Mutating a minibinder against an Anaeromyxobacter polysaccharide export protein

A loop phenylalanine, with two glutamates nearby, was the most distinctive residue of this site on a polysaccharide export protein from Anaeromyxobacter. Beyond it lay strands that mixed hydrophobic and charged side chains. All structures and outcomes were computed predictions, with nothing measured at the bench.

Target sequence, possibly a single domain: MRRMTLLLSLAAAACASTTKGERVATQPPSEYRIGREDVLEIVVWHEPELTRVMPVRPDGFIALPLAGEVQAAGKTPAELRTALTTALTPYVKDAAVAVLVREINGPRFSVMGEVTHAGTFPLRGAISVTQALATAGGTNEFAGDEVVWLRQKPDGKQEKVRLSLKELVHGDVEGALWLSPGDVLYVP

Starting binder, 66 residues: DPIIDFLEKIISILEKMLQRLREMKNDKSLGLSEEEKDAILDTYHKISNIHFDVMYALSQYKADNQ

A model of the two together, with the target as the first chain:
């Protein structure tokens, strides 16, 4: 009892030094650009031997027969389609290329702690903190009301925001709370 | 580094406390009342927050001091 109270007092002092972080409000997501490790389906019309499902390599390239290596990362699907069509023109008459995105795997987020399915998940489109928790199957019976939102900054330091689940669900939090790649949610 | 060693020891103690509280909450042989289960869970939440704060402090110390 007194030893647990002493430990709580030490952590309470550390918690008392933690300020409510500023809101992590973000802009709506921009248009999709192909990322490394995304899985693409390249369909070449009437050319089934050139139609392939492949991941974007870690260096950002994809490789097709005849077309060779083409930079995919950073392009929209429409830009990649144009690049592939141009690359195939010397070899395929009336080359018609479609670029389909099968999986978005580059951007990810993590949910940890007292949730049903802790893990790392693909960040596909605009995902709020509430939606991220839902992706993890929600909190478990040992969870409290708090969620800690961690974001790695470019300088290597972490930004930490404590949130109330009740306030999130009730809509008492101003602005959109959108995740960025590499964000971590921790449910103590 | 003695600070790292100390913080890691604190984290280990807190993890043992959390595991014990989880075991007590789920142990049907103890015959706990709902009030007693709620008290265990309340204590669990407090210790879980302390555990996170110590882990976070250790992470920041390592980032500052390699």
């Amino acid at each position: 009892m007194r030893r647990m109270t002493l430990l709580l007092s030490l952590a309470a002092a550390a918690c008392a030094s933690t300020t409510k972080g500023e809101r992590v409000a973000t802009q709506p997501p921009s248009e999709y650009r192909i990322g490394r490790e995304d899985v693409l389906e390249i369909v070449v019309w009437h050319e089934p031997e050139l139609t392939r499902v492949m991941p974007v390599r870690p260096d950002g390239f994809i490789a097709l027969p005849l077309a060779g290596e083409v930079q995919a990362a950073g392009k929209t699907p429409a830009e990649l389609r144009t690049a592939l069509t141009t690359a195939l023109t010397p070899y395929v008459k009336d080359a018609a290329v479609a670029v389909l995105v099968r999986e978005i795997n580059g951007p990810r987020f993590s949910v940890m702690g007292e949730v049903t399915h802790a893990g790392t998940f693909p960040l596909r489109g605009a995902i709020s903190v509430t939606q991220a928790l839902a992706t993890a199957g929600g909190t478990n019976e040992f969870a409290g009301d708090e969620v800690v939102w961690l974001r790695q900054k470019p300088d290597g330091k972490q930004e930490k925001v404590r949130l109330s689940l009740k306030e999130l669900v009730h809509g008492d939090v101003e602005g959109a709370l959108w995740l960025s790649p590499g964000d971590v949610l921790y449910v103590p | 580094d003695p600070i790292i060693d100390f913080l890691e020891k604190i984290i280990s103690i807190l993890e043992k406390m959390l595991q014990r509280l989880r075991e007590m909450k789920n142990d049907k042989s103890l015959g706990l009342s709902e009030e007693e289960k709620d008290a265990i869970l309340d204590t669990y939440h407090k210790i879980s927050n302390i555990h996170f704060d110590v882990m976070y402090a250790l992470s920041q110390y390592k980032a500052d001091n390699q």

In the starting model, both binder helices gathered around target Phe142, and the second continued across the target's strands. Every mutation was made in the binder, and each mutant was built from and compared with the running best, initially the starting design.

The first mutant, p.Ile13Tyr, changed a helix 1 residue that had no stable contact with the target. Predicted affinity was essentially unchanged. The tyrosine found no lasting partner either, which probably explained the indifference, and it was not kept.

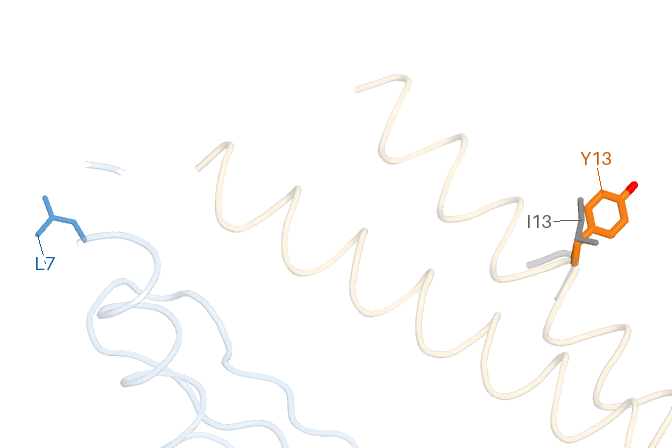
Binder p.Ile13Tyr with target Leu7, showing the old side chain in gray, the new one in orange and the target in blue. These views use one predicted model apiece and draw its polar contacts as dashes; some don't hold up in repeat predictions, and the text doesn't count them.

Next came p.Arg22Glu, p.Lys25Arg and p.Ile50Met. On helix 1, Arg22 and Lys25 had formed salt bridges with target Glu114 and Glu141, respectively, and both had leaned on target Phe142. Ile50, on helix 2, had no regular partner. The mutant was strongly disfavored by the calculation and could not be placed reliably on the target. Repulsion between the new Glu22 and target Glu114 was a plausible cause, though that mutation was not tested alone.

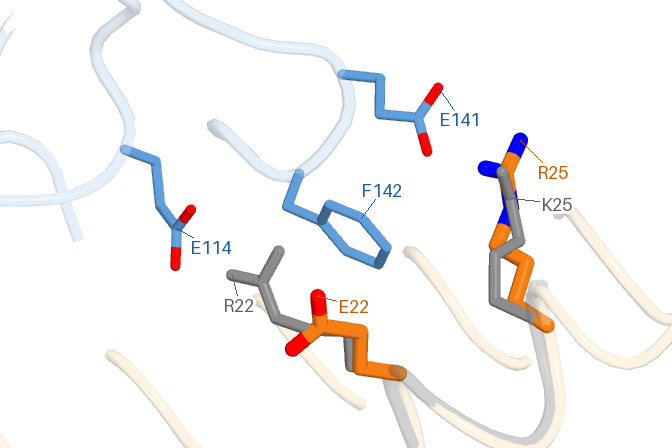
Binder p.Arg22Glu and p.Lys25Arg, overlaid on the earlier pose, with target Glu114, Glu141 and Phe142.

Another mutant combined p.Leu14Met, p.Ser48Thr and p.Asn49Asp. Leu14, on helix 1, had made no consistent target contact. On helix 2, Ser48 and Asn49 had rested against target Pro188, and Asn49 had hydrogen-bonded to target Arg162. The combination was predicted to bind far worse, and no dependable complex emerged. Aspartate would ordinarily suit an arginine neighbor, so crowding of the proline by the branched threonine was one possibility, but the three effects could not be separated.

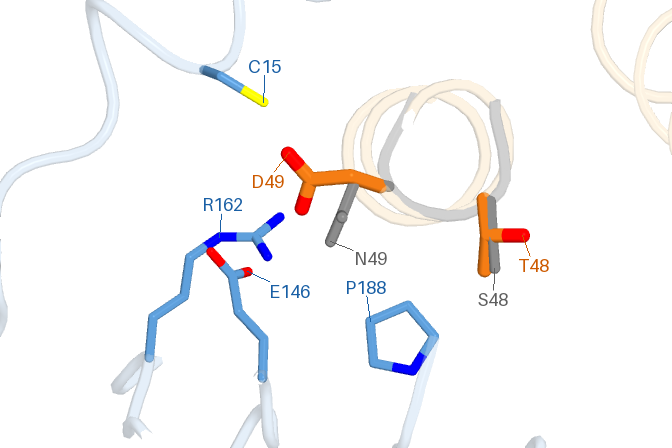
Binder p.Ser48Thr and p.Asn49Asp, overlaid on the earlier pose, with target Cys15, Glu146, Arg162 and Pro188.

The mutations p.Arg22Lys, p.Leu41Ile and p.Asp64Asn were made together. Arg22 had paired with target Glu114 and, like Leu41 on helix 2, had lain against target Phe142. Asp64 had only grazed target Lys157. Predicted affinity was much lower, with the binding mode left uncertain. The shorter reach of lysine or the different branching of isoleucine may have spoiled the fit around the phenylalanine, although neither was isolated.

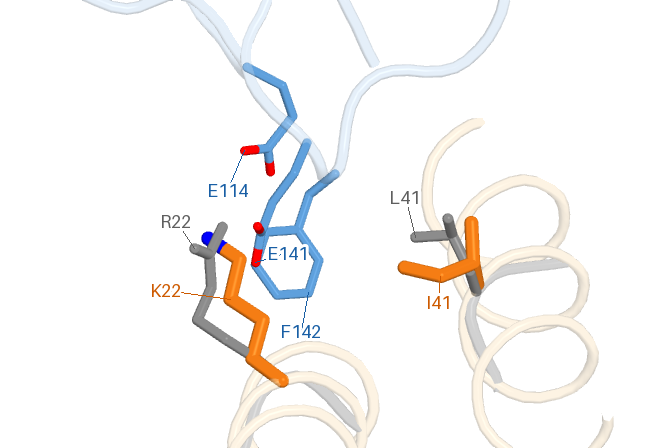
Binder p.Arg22Lys and p.Leu41Ile, overlaid on the earlier pose, with target Glu114, Glu141 and Phe142.

With p.Tyr56His, the change fell on a helix 2 tyrosine that had covered target Leu150 and Lys160 and hydrogen-bonded to the backbone of target Gln158. This mutant underperformed in silico. Histidine retained only the Lys160 contact, suggesting that the smaller, more polar ring could not span this part of the strands.

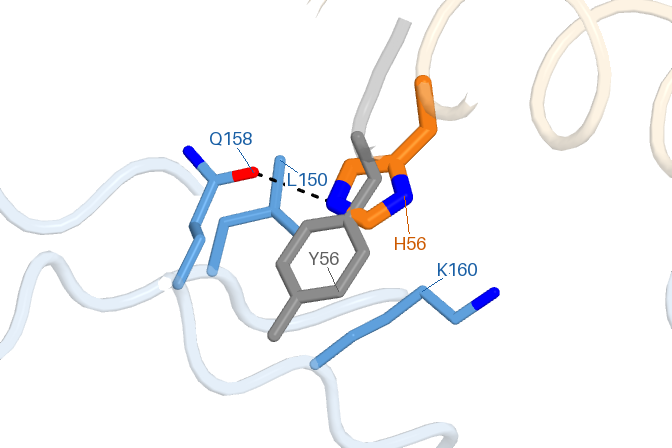
Binder p.Tyr56His with target Leu150, Gln158 and Lys160.

The same substitution earlier in helix 2, p.Tyr44His, replaced a ring that had touched target Glu114 and Phe142 and hydrogen-bonded to the glutamate. The calculation showed no clear preference. His44 lost Glu114 but stayed against Phe142, so the hydrogen bond appeared dispensable, perhaps because binder Arg22 could also engage that glutamate. The running best kept its tyrosine.

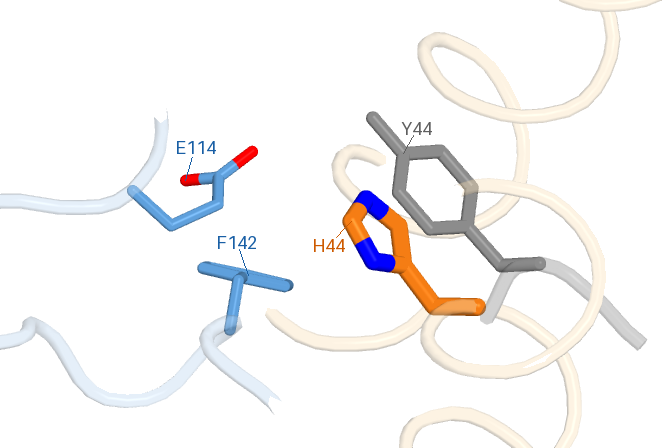
Binder p.Tyr44His with target Glu114 and Phe142.

The single mutation p.Leu41Phe enlarged the leucine that had sat against target Phe142. The result was a much poorer predicted binder, with no trustworthy placement. Although aromatic rings can stack well, the space here was probably too tight for another one.

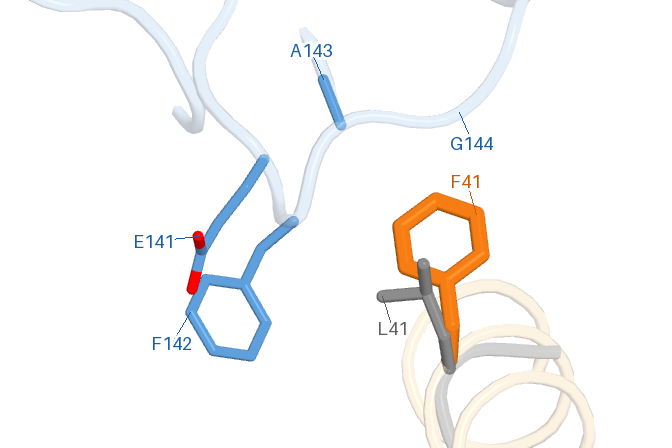
Binder p.Leu41Phe, overlaid on the earlier pose, with target Glu141, Phe142, Ala143 and Gly144.

Toward the end of helix 2, p.Ser59Tyr, p.Gln60Ser and p.Asp64Gln were combined. Ser59 and Gln60 had brushed target Gln158, and Asp64 had been at the edge of target Lys157. The mutant underperformed by a wide margin in silico and gave no convincing complex. Such faint original contacts did not explain so large an effect.

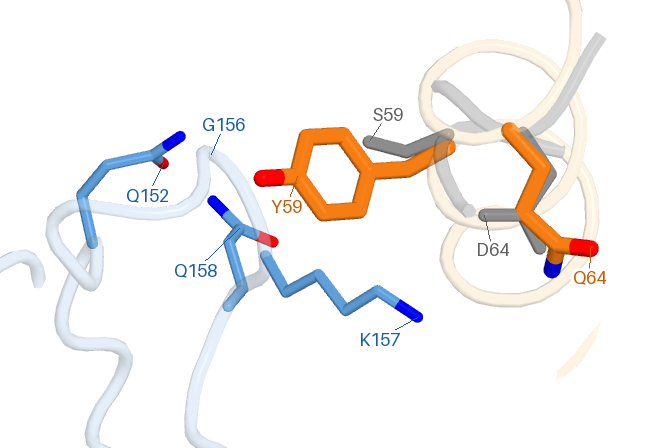
Binder p.Ser59Tyr and p.Asp64Gln, overlaid on the earlier pose, with target Gln152, Gly156, Lys157 and Gln158.

In the middle of helix 2, p.Asp53Glu lengthened an acid that had formed a salt bridge with target Arg162. This mutant was predicted to bind better and became the running best. Glu53 paired with both Lys160 and Arg162 of the target, while binder Gln60 gained a hydrogen bond to the backbone of target Gln158. The extra methylene likely let one carboxylate reach both positive side chains.

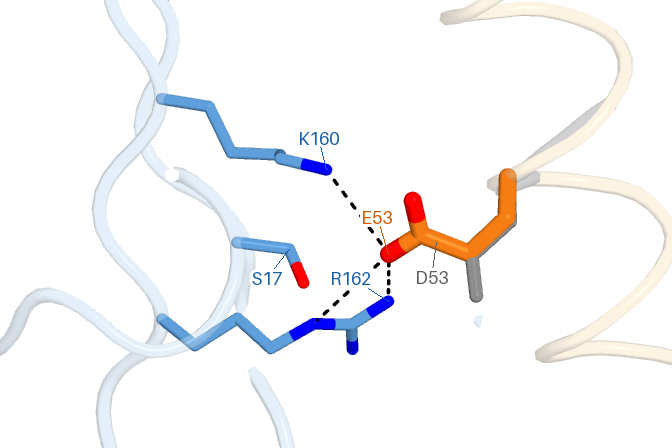
Binder p.Asp53Glu, with the old binder overlaid on the new pose, beside target Ser17, Lys160 and Arg162.

On the Glu53 background, p.Lys25Tyr replaced the lysine that had paired with target Glu141 and touched target Phe142. Predicted affinity was far lower, and the binder had no well-defined position. Loss of the salt bridge may have mattered in this setting, though there were no reliable new contacts to confirm it. The mutant was set aside.

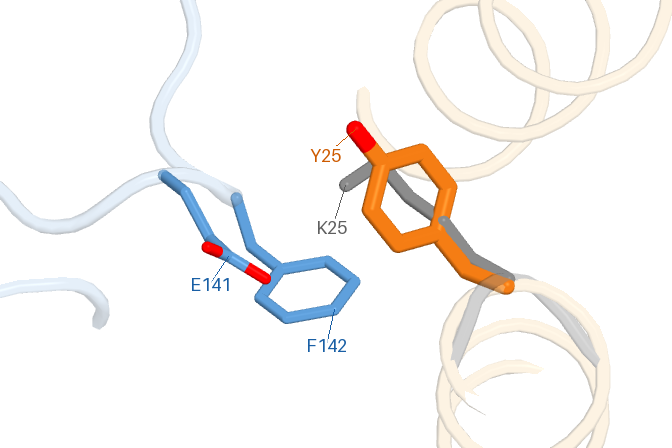
Binder p.Lys25Tyr, overlaid on the earlier pose, with target Glu141 and Phe142.

The next mutant carried p.Lys25Tyr, p.His45Arg and p.Ala63Val. Lys25 had engaged target Glu141 and Phe142 as before. On helix 2, His45 had hydrogen-bonded to the target backbone at Phe142 and Ala143 and lain against Ala143 and Gly144, while Ala63 had touched target Lys157. The trio was favored by the calculation, and all three joined Glu53 in the running best.

Tyr25 now rested on target Glu141 and Phe142. Arg45 preserved the histidine's contacts and added a hydrogen bond to the backbone of target Glu141, and Val63 reached target Gly156 as well as Lys157. Since Tyr25 alone had been strongly disfavored, one or both of its companions evidently compensated for it or changed its fit. Arginine, with its long reach and multiple donors, seemed well suited to the loop's carbonyls, but its share could not be separated from valine's.

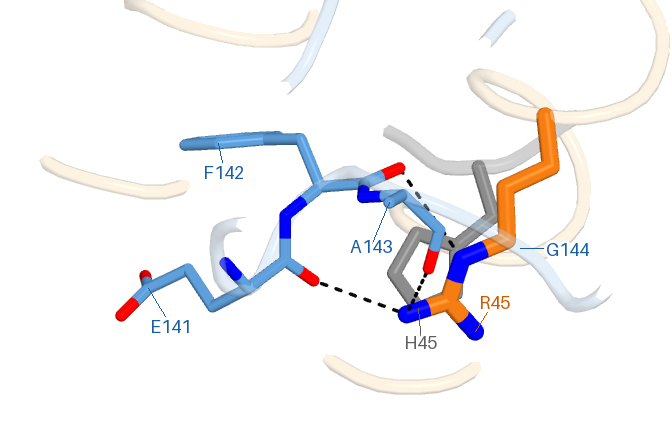
Binder p.His45Arg with target Glu141, Phe142, Ala143 and Gly144.

Two reversions, p.Glu53Asp and p.Val63Ala, were then joined with p.Tyr56Trp. Glu53 had bridged target Lys160 and Arg162, and Val63 had met target Gly156 and Lys157. Tyr56 had lain across target Leu150, Gln158 and Lys160, hydrogen-bonding to the Gln158 backbone. This was a poorer predicted binder and was not carried forward.

Asp53 touched target Ala14 but kept a salt bridge only to Arg162. Trp56 preserved the packing without the hydrogen bond, and Ala63 had no persistent contact. Elsewhere, binder Arg45 lost its bond to the target Phe142 backbone, and binder Met55 and Gln60 came away from target Tyr186 and Lys157, respectively. The decline may have reflected several of these losses together.

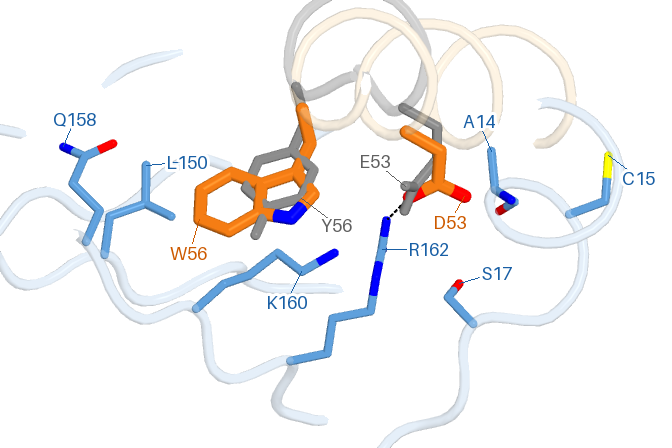
Binder p.Glu53Asp and p.Tyr56Trp with target residues including Ala14, Leu150, Gln158, Lys160 and Arg162.

The mutation p.Tyr61His altered a helix 2 residue facing a target helix, where it had hydrogen-bonded to Arg3 and touched Leu6. The mutant was predicted to bind about as well as the running best, which stayed unchanged. His61 held no stable contact, implying that these interactions contributed little.

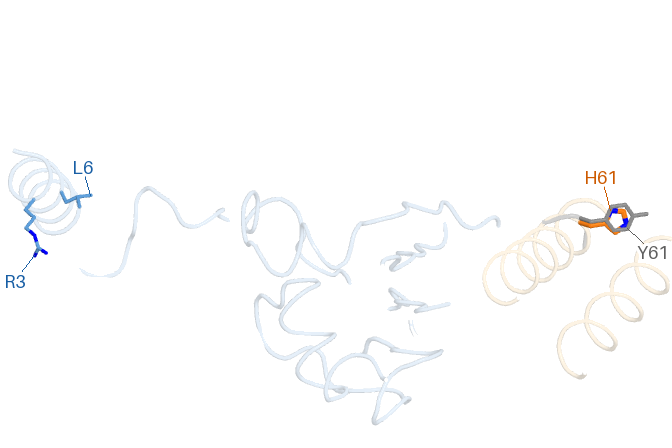
Binder p.Tyr61His with target Arg3 and Leu6.

A further mutant brought together p.Asn26Glu, p.Glu53Ala and p.Ala57Glu. Asn26, on helix 1, had skimmed target Glu141 and Phe142. On helix 2, Glu53 had paired with target Lys160 and Arg162, and Ala57 had just reached target Leu10. The calculation heavily disfavored this set and gave no reliable arrangement. Removing the bridging acid was a likely contributor, but new negative charges near the target's acidic Glu141 and hydrophobic Leu10 could also have been costly.

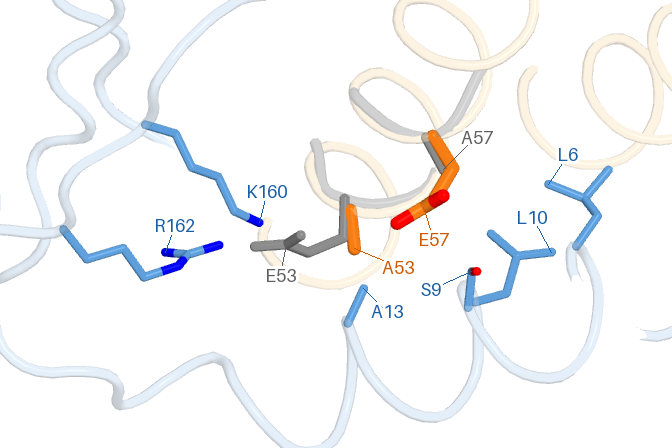
Binder p.Glu53Ala and p.Ala57Glu, overlaid on the earlier pose, with target residues including Leu10, Ala13, Lys160 and Arg162.

With p.Phe52Trp, a larger ring replaced the helix 2 phenylalanine that had nestled among target Val148, Leu150, Lys160 and Tyr186. The mutant was predicted to bind much worse. Trp52 lost Lys160 while keeping the other partners. Binder Arg45 also lost its hydrogen bond to the target Phe142 backbone, and binder Met55 and Tyr56 no longer packed against target Tyr186 and Gln158, respectively. Losses so widely spread suggested that the bulky indole had shifted the helix.

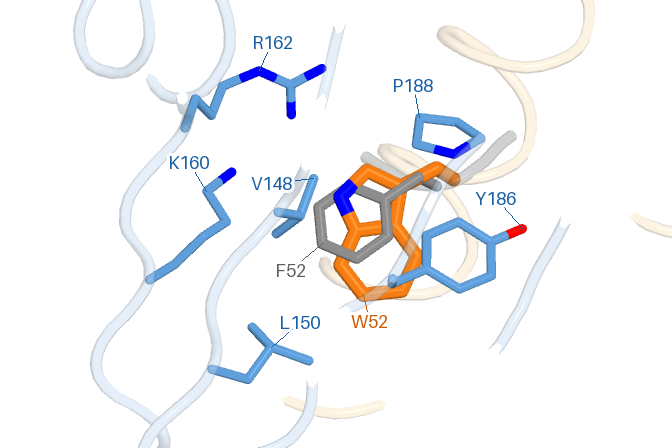
Binder p.Phe52Trp with target Val148, Leu150, Lys160, Arg162, Tyr186 and Pro188.

The overall best design carried p.Lys25Tyr, p.His45Arg, p.Asp53Glu and p.Ala63Val. It had a confidently modelled interface and was predicted to bind far better than the start.

Final sequence: DPIIDFLEKIISILEKMLQRLREMYNDKSLGLSEEEKDAILDTYRKISNIHFEVMYALSQYKVDNQ

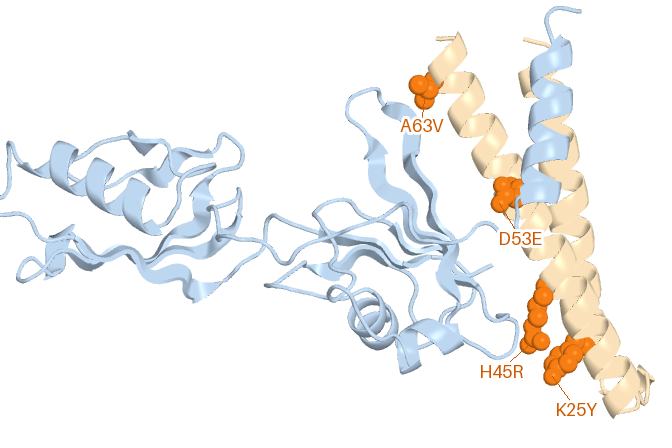
The whole final complex, with the target in pale blue, the binder in pale orange and side chains that differ from the start as orange spheres.

Taken together, the predictions favored a binder that held both the target's Phe142 loop and its strands. Around the loop, this meant arginine at binder position 22 to pair with target Glu114, leucine at 41, and a ring at 44, where tyrosine and histidine served about equally. Arginine at 45, bonded to the loop backbone, was favored as part of a set with tyrosine at 25 and the distant valine at 63. Small polar residues at 48 and 49 lay against target Pro188.

On the strands, the predictions favored phenylalanine at binder position 52 for the hydrophobic patch, glutamate at 53 to reach both target Lys160 and Arg162, and tyrosine at 56 to combine packing with a backbone hydrogen bond. Binder positions 13 and 61 were indifferent to the substitutions tried. The calculations argued against phenylalanine at 41, tryptophan at 52, histidine at 56 and tyrosine at 25 on its own. Less certainly, because the evidence came from combined mutations, they also argued against placing acids beside the target's glutamates or removing the acid that faced its lysine and arginine.